The starting design was a nanobody (VHH) modelled against a bacterial 8-oxo-dGTP diphosphatase, with its three CDRs and part of its framework resting on a strongly acidic surface. All structures were predictions, and every change in binding was computed from the modelled interfaces rather than measured.

Target sequence: MPFDVSIAMLGRHGRWLLQLRDDIDGIAAPGCWGLFGGHLESGETAEQALQRELIEEIGWCPANVRLWIRHSTAERTAHVFLGELQRDLHLLELNEGQDMVLASAAELRTGQILSPRLNELRPLAPTLKLLTGRLQDIQSD

Starting nanobody sequence: QVQLVESGGGLVQAEGSLRLSCLVSGDISSIQYAGWYRQAPGKQREFVARINYRDRTLYADSVRGRFTISKDNSKKTLYLQMGSLQPEDTAVYYCRLKRNLPYWGQGTQVTVSS

Co-folded model of the target and the binder:
């Protein structure tokens, strides 16, 4: 299995659920805003991996998701799913990462989002920055 | 290269206890978390417990209150203390360590008889 990750753009009322990544030297994009998700395990489809990761990381997953973007580099492929955040933020469990927030497209375009838990502005991870430039594809017409 | 070697599995009667160990060898820098998963015959592998780099623990509902995860960084060892074991806990238990990529051990069999 190539190194694949599944990540979720979960939206509610024009806002998107973000994860502030752990700030550990040596991991990808430490301390930056990204999306919940993770690596595919042996034998999983990209959607199965997303389901498993979301349950582990926030204690919930949406009933339906659809593949939105597949973004590949030389080292890995990100399978980016769209889904509706049908659960209030306060009912989610933050089991991985330093913080989570709902952010509007306008907030994402600034490139830095305040972490309420840390009281610090933190930048977007590269993949989230790229996806921010693609948000109009969802909202067209 | 990182290698994970589990030990401590075996056969135990219901209500008994076991302590699983996972020895980590190789480069362990930049570990986000370490944990235990299990797979019963005919079922998907499921999460059991994990501990992150700041010692925050997380447990599956089915084991909360009965199992305890811990680690000893100086010995590069992850532990799972399993108490009040039931036949439903019978499975192969896998150690998992996550950095950017996940690493898995070979598994150790735990069998709980009635």

Residues are numbered sequentially along each chain, without an antibody numbering scheme. Binder S30, Q32, Y53 and N100 gathered around the target loop running from D22 to A28. In CDR2, binder R50, R56 and L58 met a second target loop at L94 to E96. In CDR3, binder R96 and K98 formed salt bridges with target E41 and E96, respectively, while binder L101 lay against the target's strand residues F3 and H39. From the framework, Y37 and W104 hydrogen-bonded to target E56 and E41, respectively. Each trial changed the binder and was compared with the baseline, the best design up to that point.

Trial 1 combined I31L in CDR1, Y53F in CDR2 and N100D in CDR3, and predicted binding was weaker. Binder I31 had only grazed target I24, but Y53 had hydrogen-bonded to target D22, and N100 to the backbone of target G26, A28 and H39. Phenylalanine lacks the tyrosine hydroxyl, and aspartate replaces a hydrogen-bond-donating amide with a negative charge beside an acidic surface. Either loss could have mattered, but the variant had no reliable pose and the three changes could not be separated.

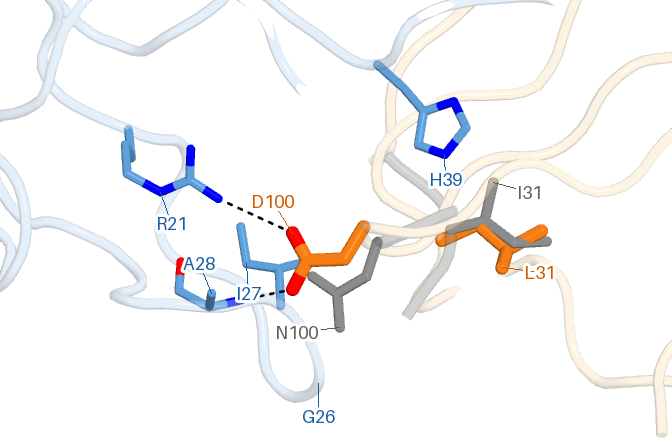
Binder changes N100D and I31L near target G26, I27, A28 and H39, with old side chains in gray, new ones in orange and target residues in blue. The close-ups each come from a single predicted structure, whose polar contacts are dashed; only those that persist from model to model count as bonds in the text.

Trial 2 made the single CDR3 change K98V, which was expected to reduce affinity sharply. The lysine had formed a salt bridge with target E96, and the valine variant could not be placed on the target with confidence. Valine is short and uncharged, so the result suggested that this position needed reach, positive charge or both.

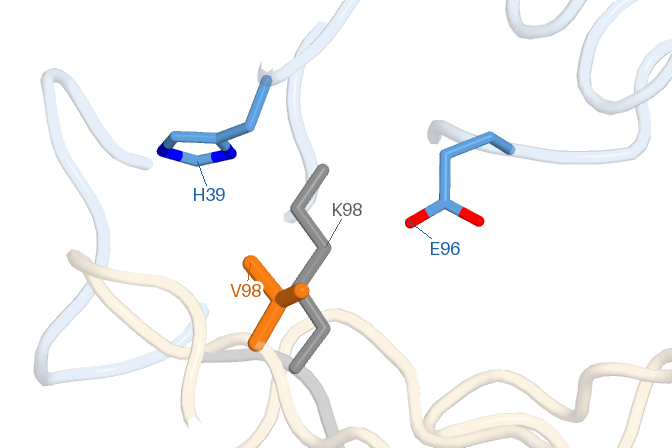
Binder K98V with target H39 and E96.

In trial 3, R50W in CDR2 gave a design expected to be a weaker binder. The arginine had paired with target E96 and hydrogen-bonded to the backbone of target N95. No dependable pose emerged with tryptophan. Its rigid, neutral ring system cannot form a salt bridge and probably suited this polar loop less well than a flexible cation.

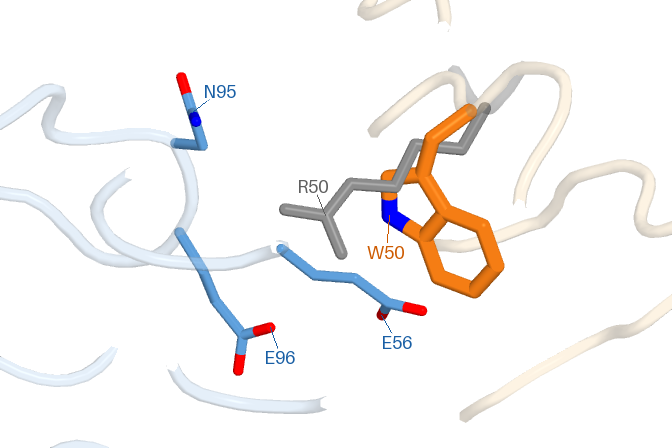
Binder R50W, laid onto the earlier design's pose, with target E56, N95 and E96.

Trial 4 introduced Y33W in CDR1, and the modelled interaction got stronger. The tyrosine had made only marginal contact with target E96, whereas the tryptophan hydrogen-bonded to it. The indole NH is a suitable donor for a carboxylate and was presumably better placed than the tyrosine hydroxyl. Tryptophan thus added an interaction here, whereas at position 50 it had displaced a residue that was already well engaged. Y33W entered the baseline.

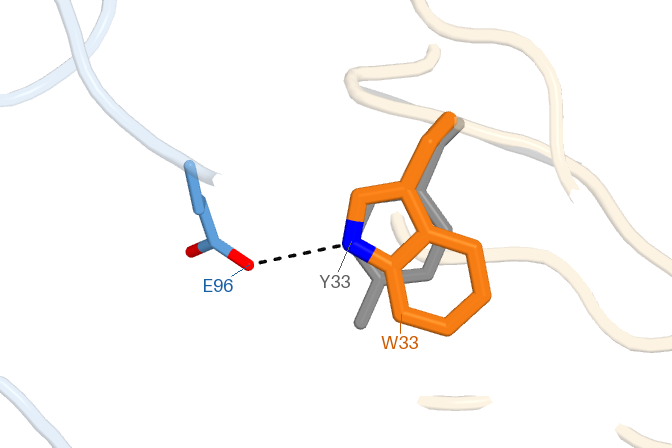
Binder Y33W with target E96.

With I31V, Y53G and the CDR3 change R99S in trial 5, predicted binding was much weaker. Binder I31 and R99 had merely brushed target I24 and G26, respectively, while Y53 had lain against target D22 and I24 and hydrogen-bonded to D22. Glycine removed that whole side chain, and serine removed a positive charge. The lost tyrosine was a plausible cause, although no change was isolated and the model gave no trustworthy pose.

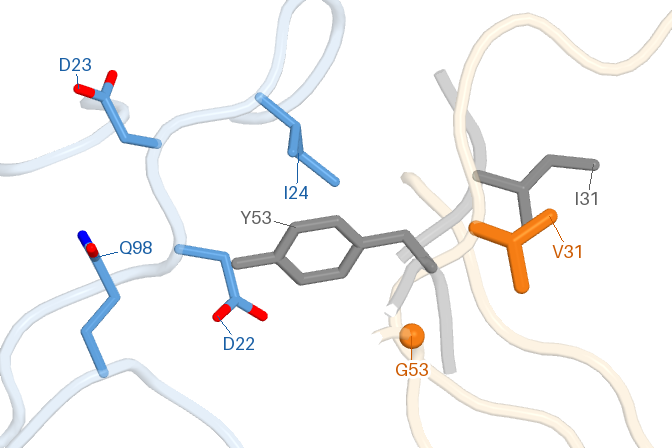
Binder Y53G and I31V with target D22, D23, I24 and Q98.

Trial 6 tested Q32I in CDR1 and left predicted binding essentially unchanged. In the baseline, the glutamine hydrogen-bonded to target D22 and sat against target I24 and I27. Isoleucine kept the contacts with these nonpolar neighbours but gave up the hydrogen bond. Elsewhere, binder Y37 lost its hydrogen bond to target E56, and binder W104 no longer packed against target E41. A closer hydrophobic match may have offset these losses. The baseline kept Q32.

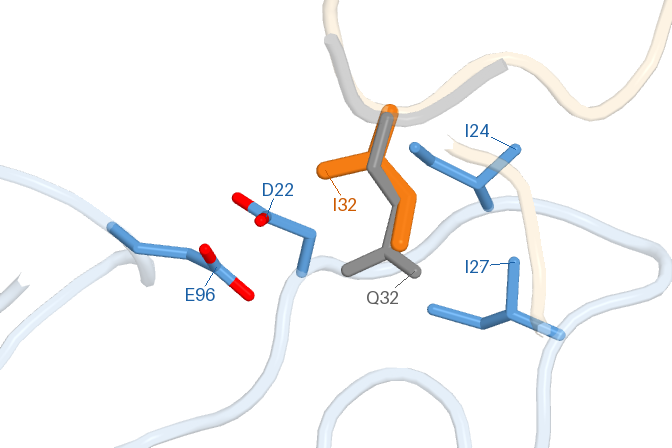
Binder Q32I with target D22, I24, I27 and E96.

The change in trial 7, R96N in CDR3, was expected to hurt binding. Binder R96 had formed a salt bridge with target E41, although it also lay close to the like charge of target R52. The shorter, neutral asparagine made no lasting contact with the target. The attraction to glutamate therefore appeared to be worth more than relief from the neighbouring arginine.

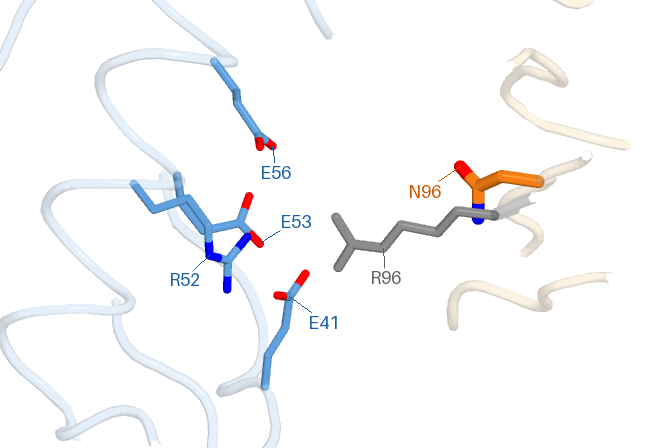
Binder R96N with target E41, R52, E53 and E56.

Trial 8 paired A34L in CDR1 with P102A in CDR3, and together they were expected to enhance affinity. Neither alanine nor leucine at position 34 made steady contact with the target. Binder P102 had rested on target H39, whereas its alanine replacement only skimmed target E41. Nearby, binder W33 gained packing against target E56, while W104 lost its packing against target E41. The contacts at the changed positions did not explain the gain, which may have come indirectly from altered packing within the binder or a freer CDR3 backbone. Both changes were carried forward.

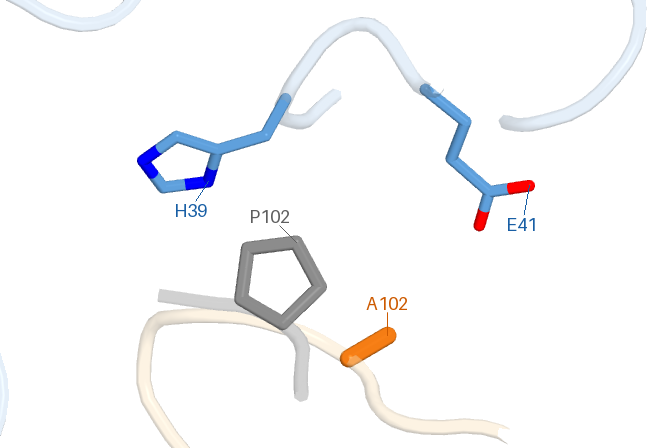
Binder P102A with target H39 and E41.

Trial 9 combined Q32I with L58M in CDR2 and L101F in CDR3, and predicted binding was stronger. Binder I32 again gave up the hydrogen bond to target D22 and lay against target I24 and I27, this time also reaching target E96. Binder M58 contacted target N95 as the leucine had, and F101 kept the contacts with target F3 and H39. An aromatic ring could plausibly fit those two ring-bearing residues better than leucine did. Q32I alone had been neutral on an earlier baseline, but the gain could not be assigned to any one change. All three joined the baseline.

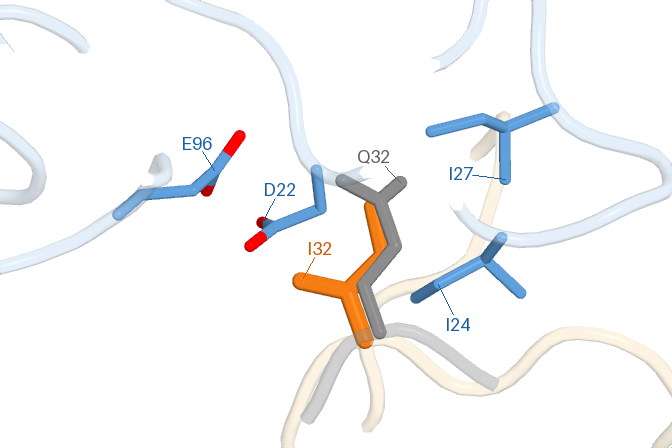
Binder Q32I with target D22, I24, I27 and E96.

In trial 10, R96D made the modelled interaction far weaker. By this stage binder R96 formed salt bridges with both E41 and E56 of the target. Aspartate might in principle have complemented target R52, but it also brought a negative charge toward those glutamates, and no confident pose was found. As with asparagine, the result suggested that the acidic residues determined what this position required.

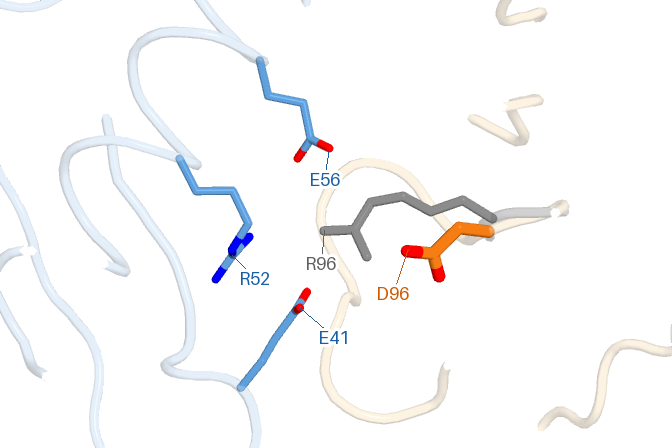
Binder R96D, laid onto the earlier design's pose, with target E41, R52 and E56.

Trial 11 changed CDR1 by S30G, with no appreciable effect on predicted binding. The serine had hydrogen-bonded to the backbone of target D25 and packed against target G26. Glycine made only glancing contacts with target I24, D25 and I27. The serine's hydrogen bond seemed to contribute little overall, perhaps because water could replace it. S30 stayed in the baseline.

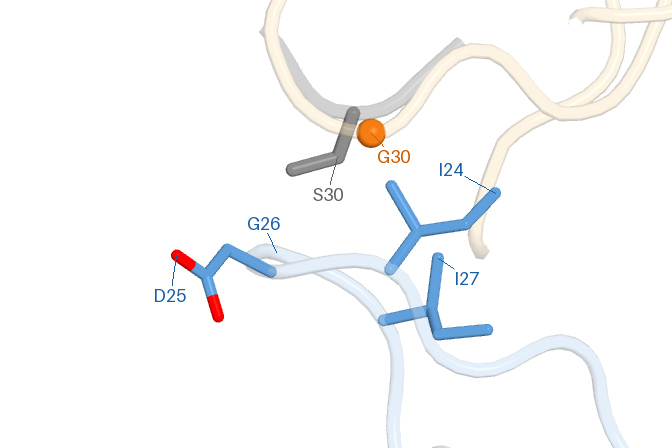
Binder S30G with target I24, D25, G26 and I27.

Trial 12 made the CDR2 change M58N, and the variant was expected to be a stronger binder. Methionine had packed against target N95, whereas asparagine scarcely reached it, and binder R50 also lost its hydrogen bond to the N95 backbone. These contacts did not account for the improvement. A smaller polar side chain may simply have been easier to accommodate beside this polar loop. N58 was retained.

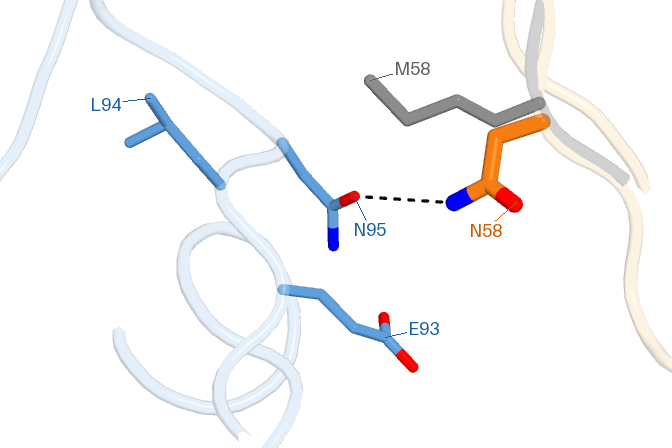
Binder M58N with target E93, L94 and N95.

Trial 13 brought together Y53R, R96N and N100G, which were expected to reduce affinity greatly. They removed the tyrosine that lay on target D22 and I24, the arginine that bridged target E41 and E56, and the asparagine side chain that sat against the target loop at G26 to A28. The variant had no reliable pose, so any pairing of the new R53 with target D22 could not be assessed. R96N had already been unfavorable alone, but the shares of the other two changes remained unknown.

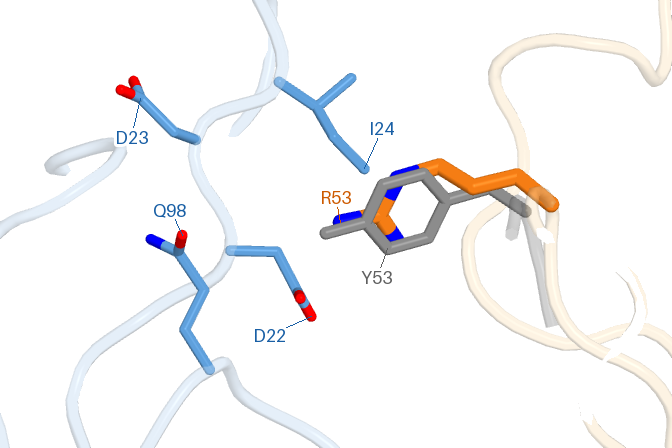
Binder Y53R, laid onto the earlier design's pose, with target D22, D23, I24 and Q98.

With R96F in trial 14, predicted binding was much weaker. Phenylalanine retained considerable bulk but could not reproduce the salt bridges to target E41 and E56, and the complex could not be modelled with confidence. Taken with the asparagine and aspartate variants, this pointed to a need for positive charge that size alone did not meet.

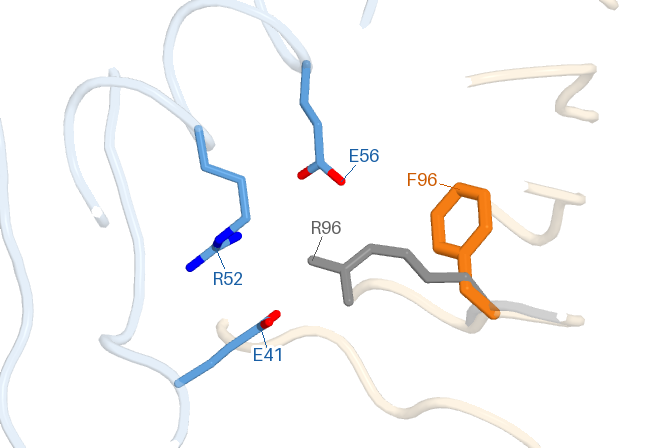
Binder R96F, laid onto the earlier design's pose, with target E41, R52 and E56.

Trial 15 combined S30W, F101I and A102T, and the modelled interaction got far weaker. Binder S30 had sat close to the backbone of target D25 and G26, where a tryptophan may have been too large. Isoleucine removed the aromatic ring that had faced target F3 and H39, and threonine added a branched side chain where alanine had lightly touched target E41. With no dependable pose and no change tested separately, the cause stayed unresolved.

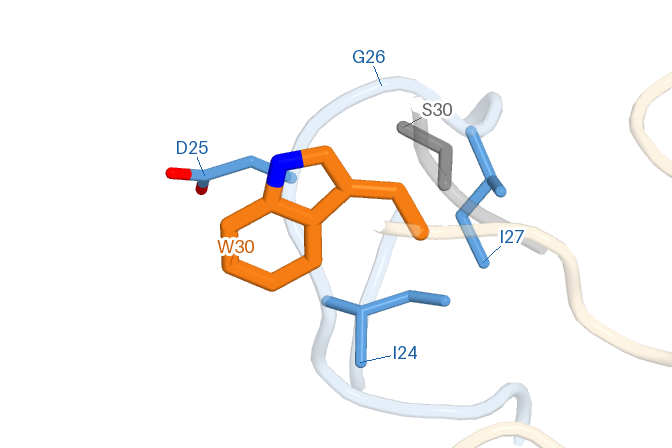
Binder S30W with target I24, D25, G26 and I27.

In trial 16, I32M and R96Y together were expected to hurt binding severely. Binder I32 had packed against target I24, I27 and E96, and methionine at least preserved its nonpolar character. Tyrosine could offer a hydrogen bond but none of the charge that R96 had presented to target E41 and E56. No confident pose was obtained. The earlier results at position 96 made R96Y the likelier cause, although I32M could also have contributed.

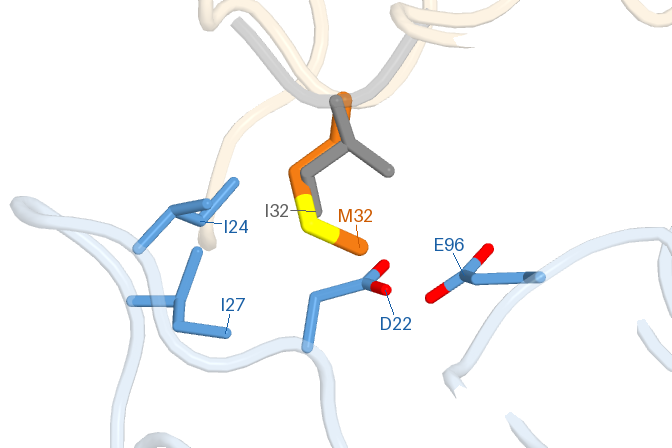
Binder I32M with target D22, I24, I27 and E96.

The best design overall was the one from trial 12, which differed from the start by Q32I, Y33W, A34L, L58N, L101F and P102A. It was expected to be a far stronger binder than the starting design, and its interface was predicted with confidence. In that model, binder K98 formed salt bridges with target E53 and E57 as well as E96, while binder R50 packed against target N95 without its original salt bridge.

Final nanobody sequence: QVQLVESGGGLVQAEGSLRLSCLVSGDISSIIWLGWYRQAPGKQREFVARINYRDRTNYADSVRGRFTISKDNSKKTLYLQMGSLQPEDTAVYYCRLKRNFAYWGQGTQVTVSS

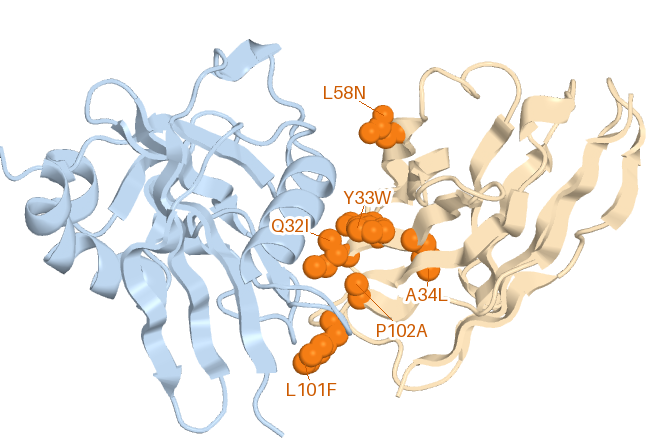
The final complex, with the target in pale blue, the binder in pale orange and the side chains that differ from the start as orange spheres.

Overall, the predictions favored a binder that met the target's glutamates with long, positively charged side chains. The clearest cases were binder R96, facing target E41 and E56 despite the nearby R52, and binder K98, facing target E53, E57 and E96. They also favored arginine over tryptophan at binder position 50, and tryptophan at position 33, where it hydrogen-bonded to target E96 and packed against E56. Framework Y37 and W104 supplied further hydrogen bonds to this acidic surface.

Around these charges, the preferred design placed binder I32 against target I24 and I27, binder F101 against target F3 and H39, and a small polar residue at position 58. It also carried L34 and A102, which were favored as a pair. Binder Y53 and N100 provided hydrogen bonds and packing along the target's D22 to A28 loop, and every variant that replaced either was predicted to bind more weakly, though neither was changed alone. Position 30 tolerated serine or glycine, while bulk there remained suspect. Above all, the predictions argued against neutralizing or reversing the binder's positive charges opposite the target's glutamates.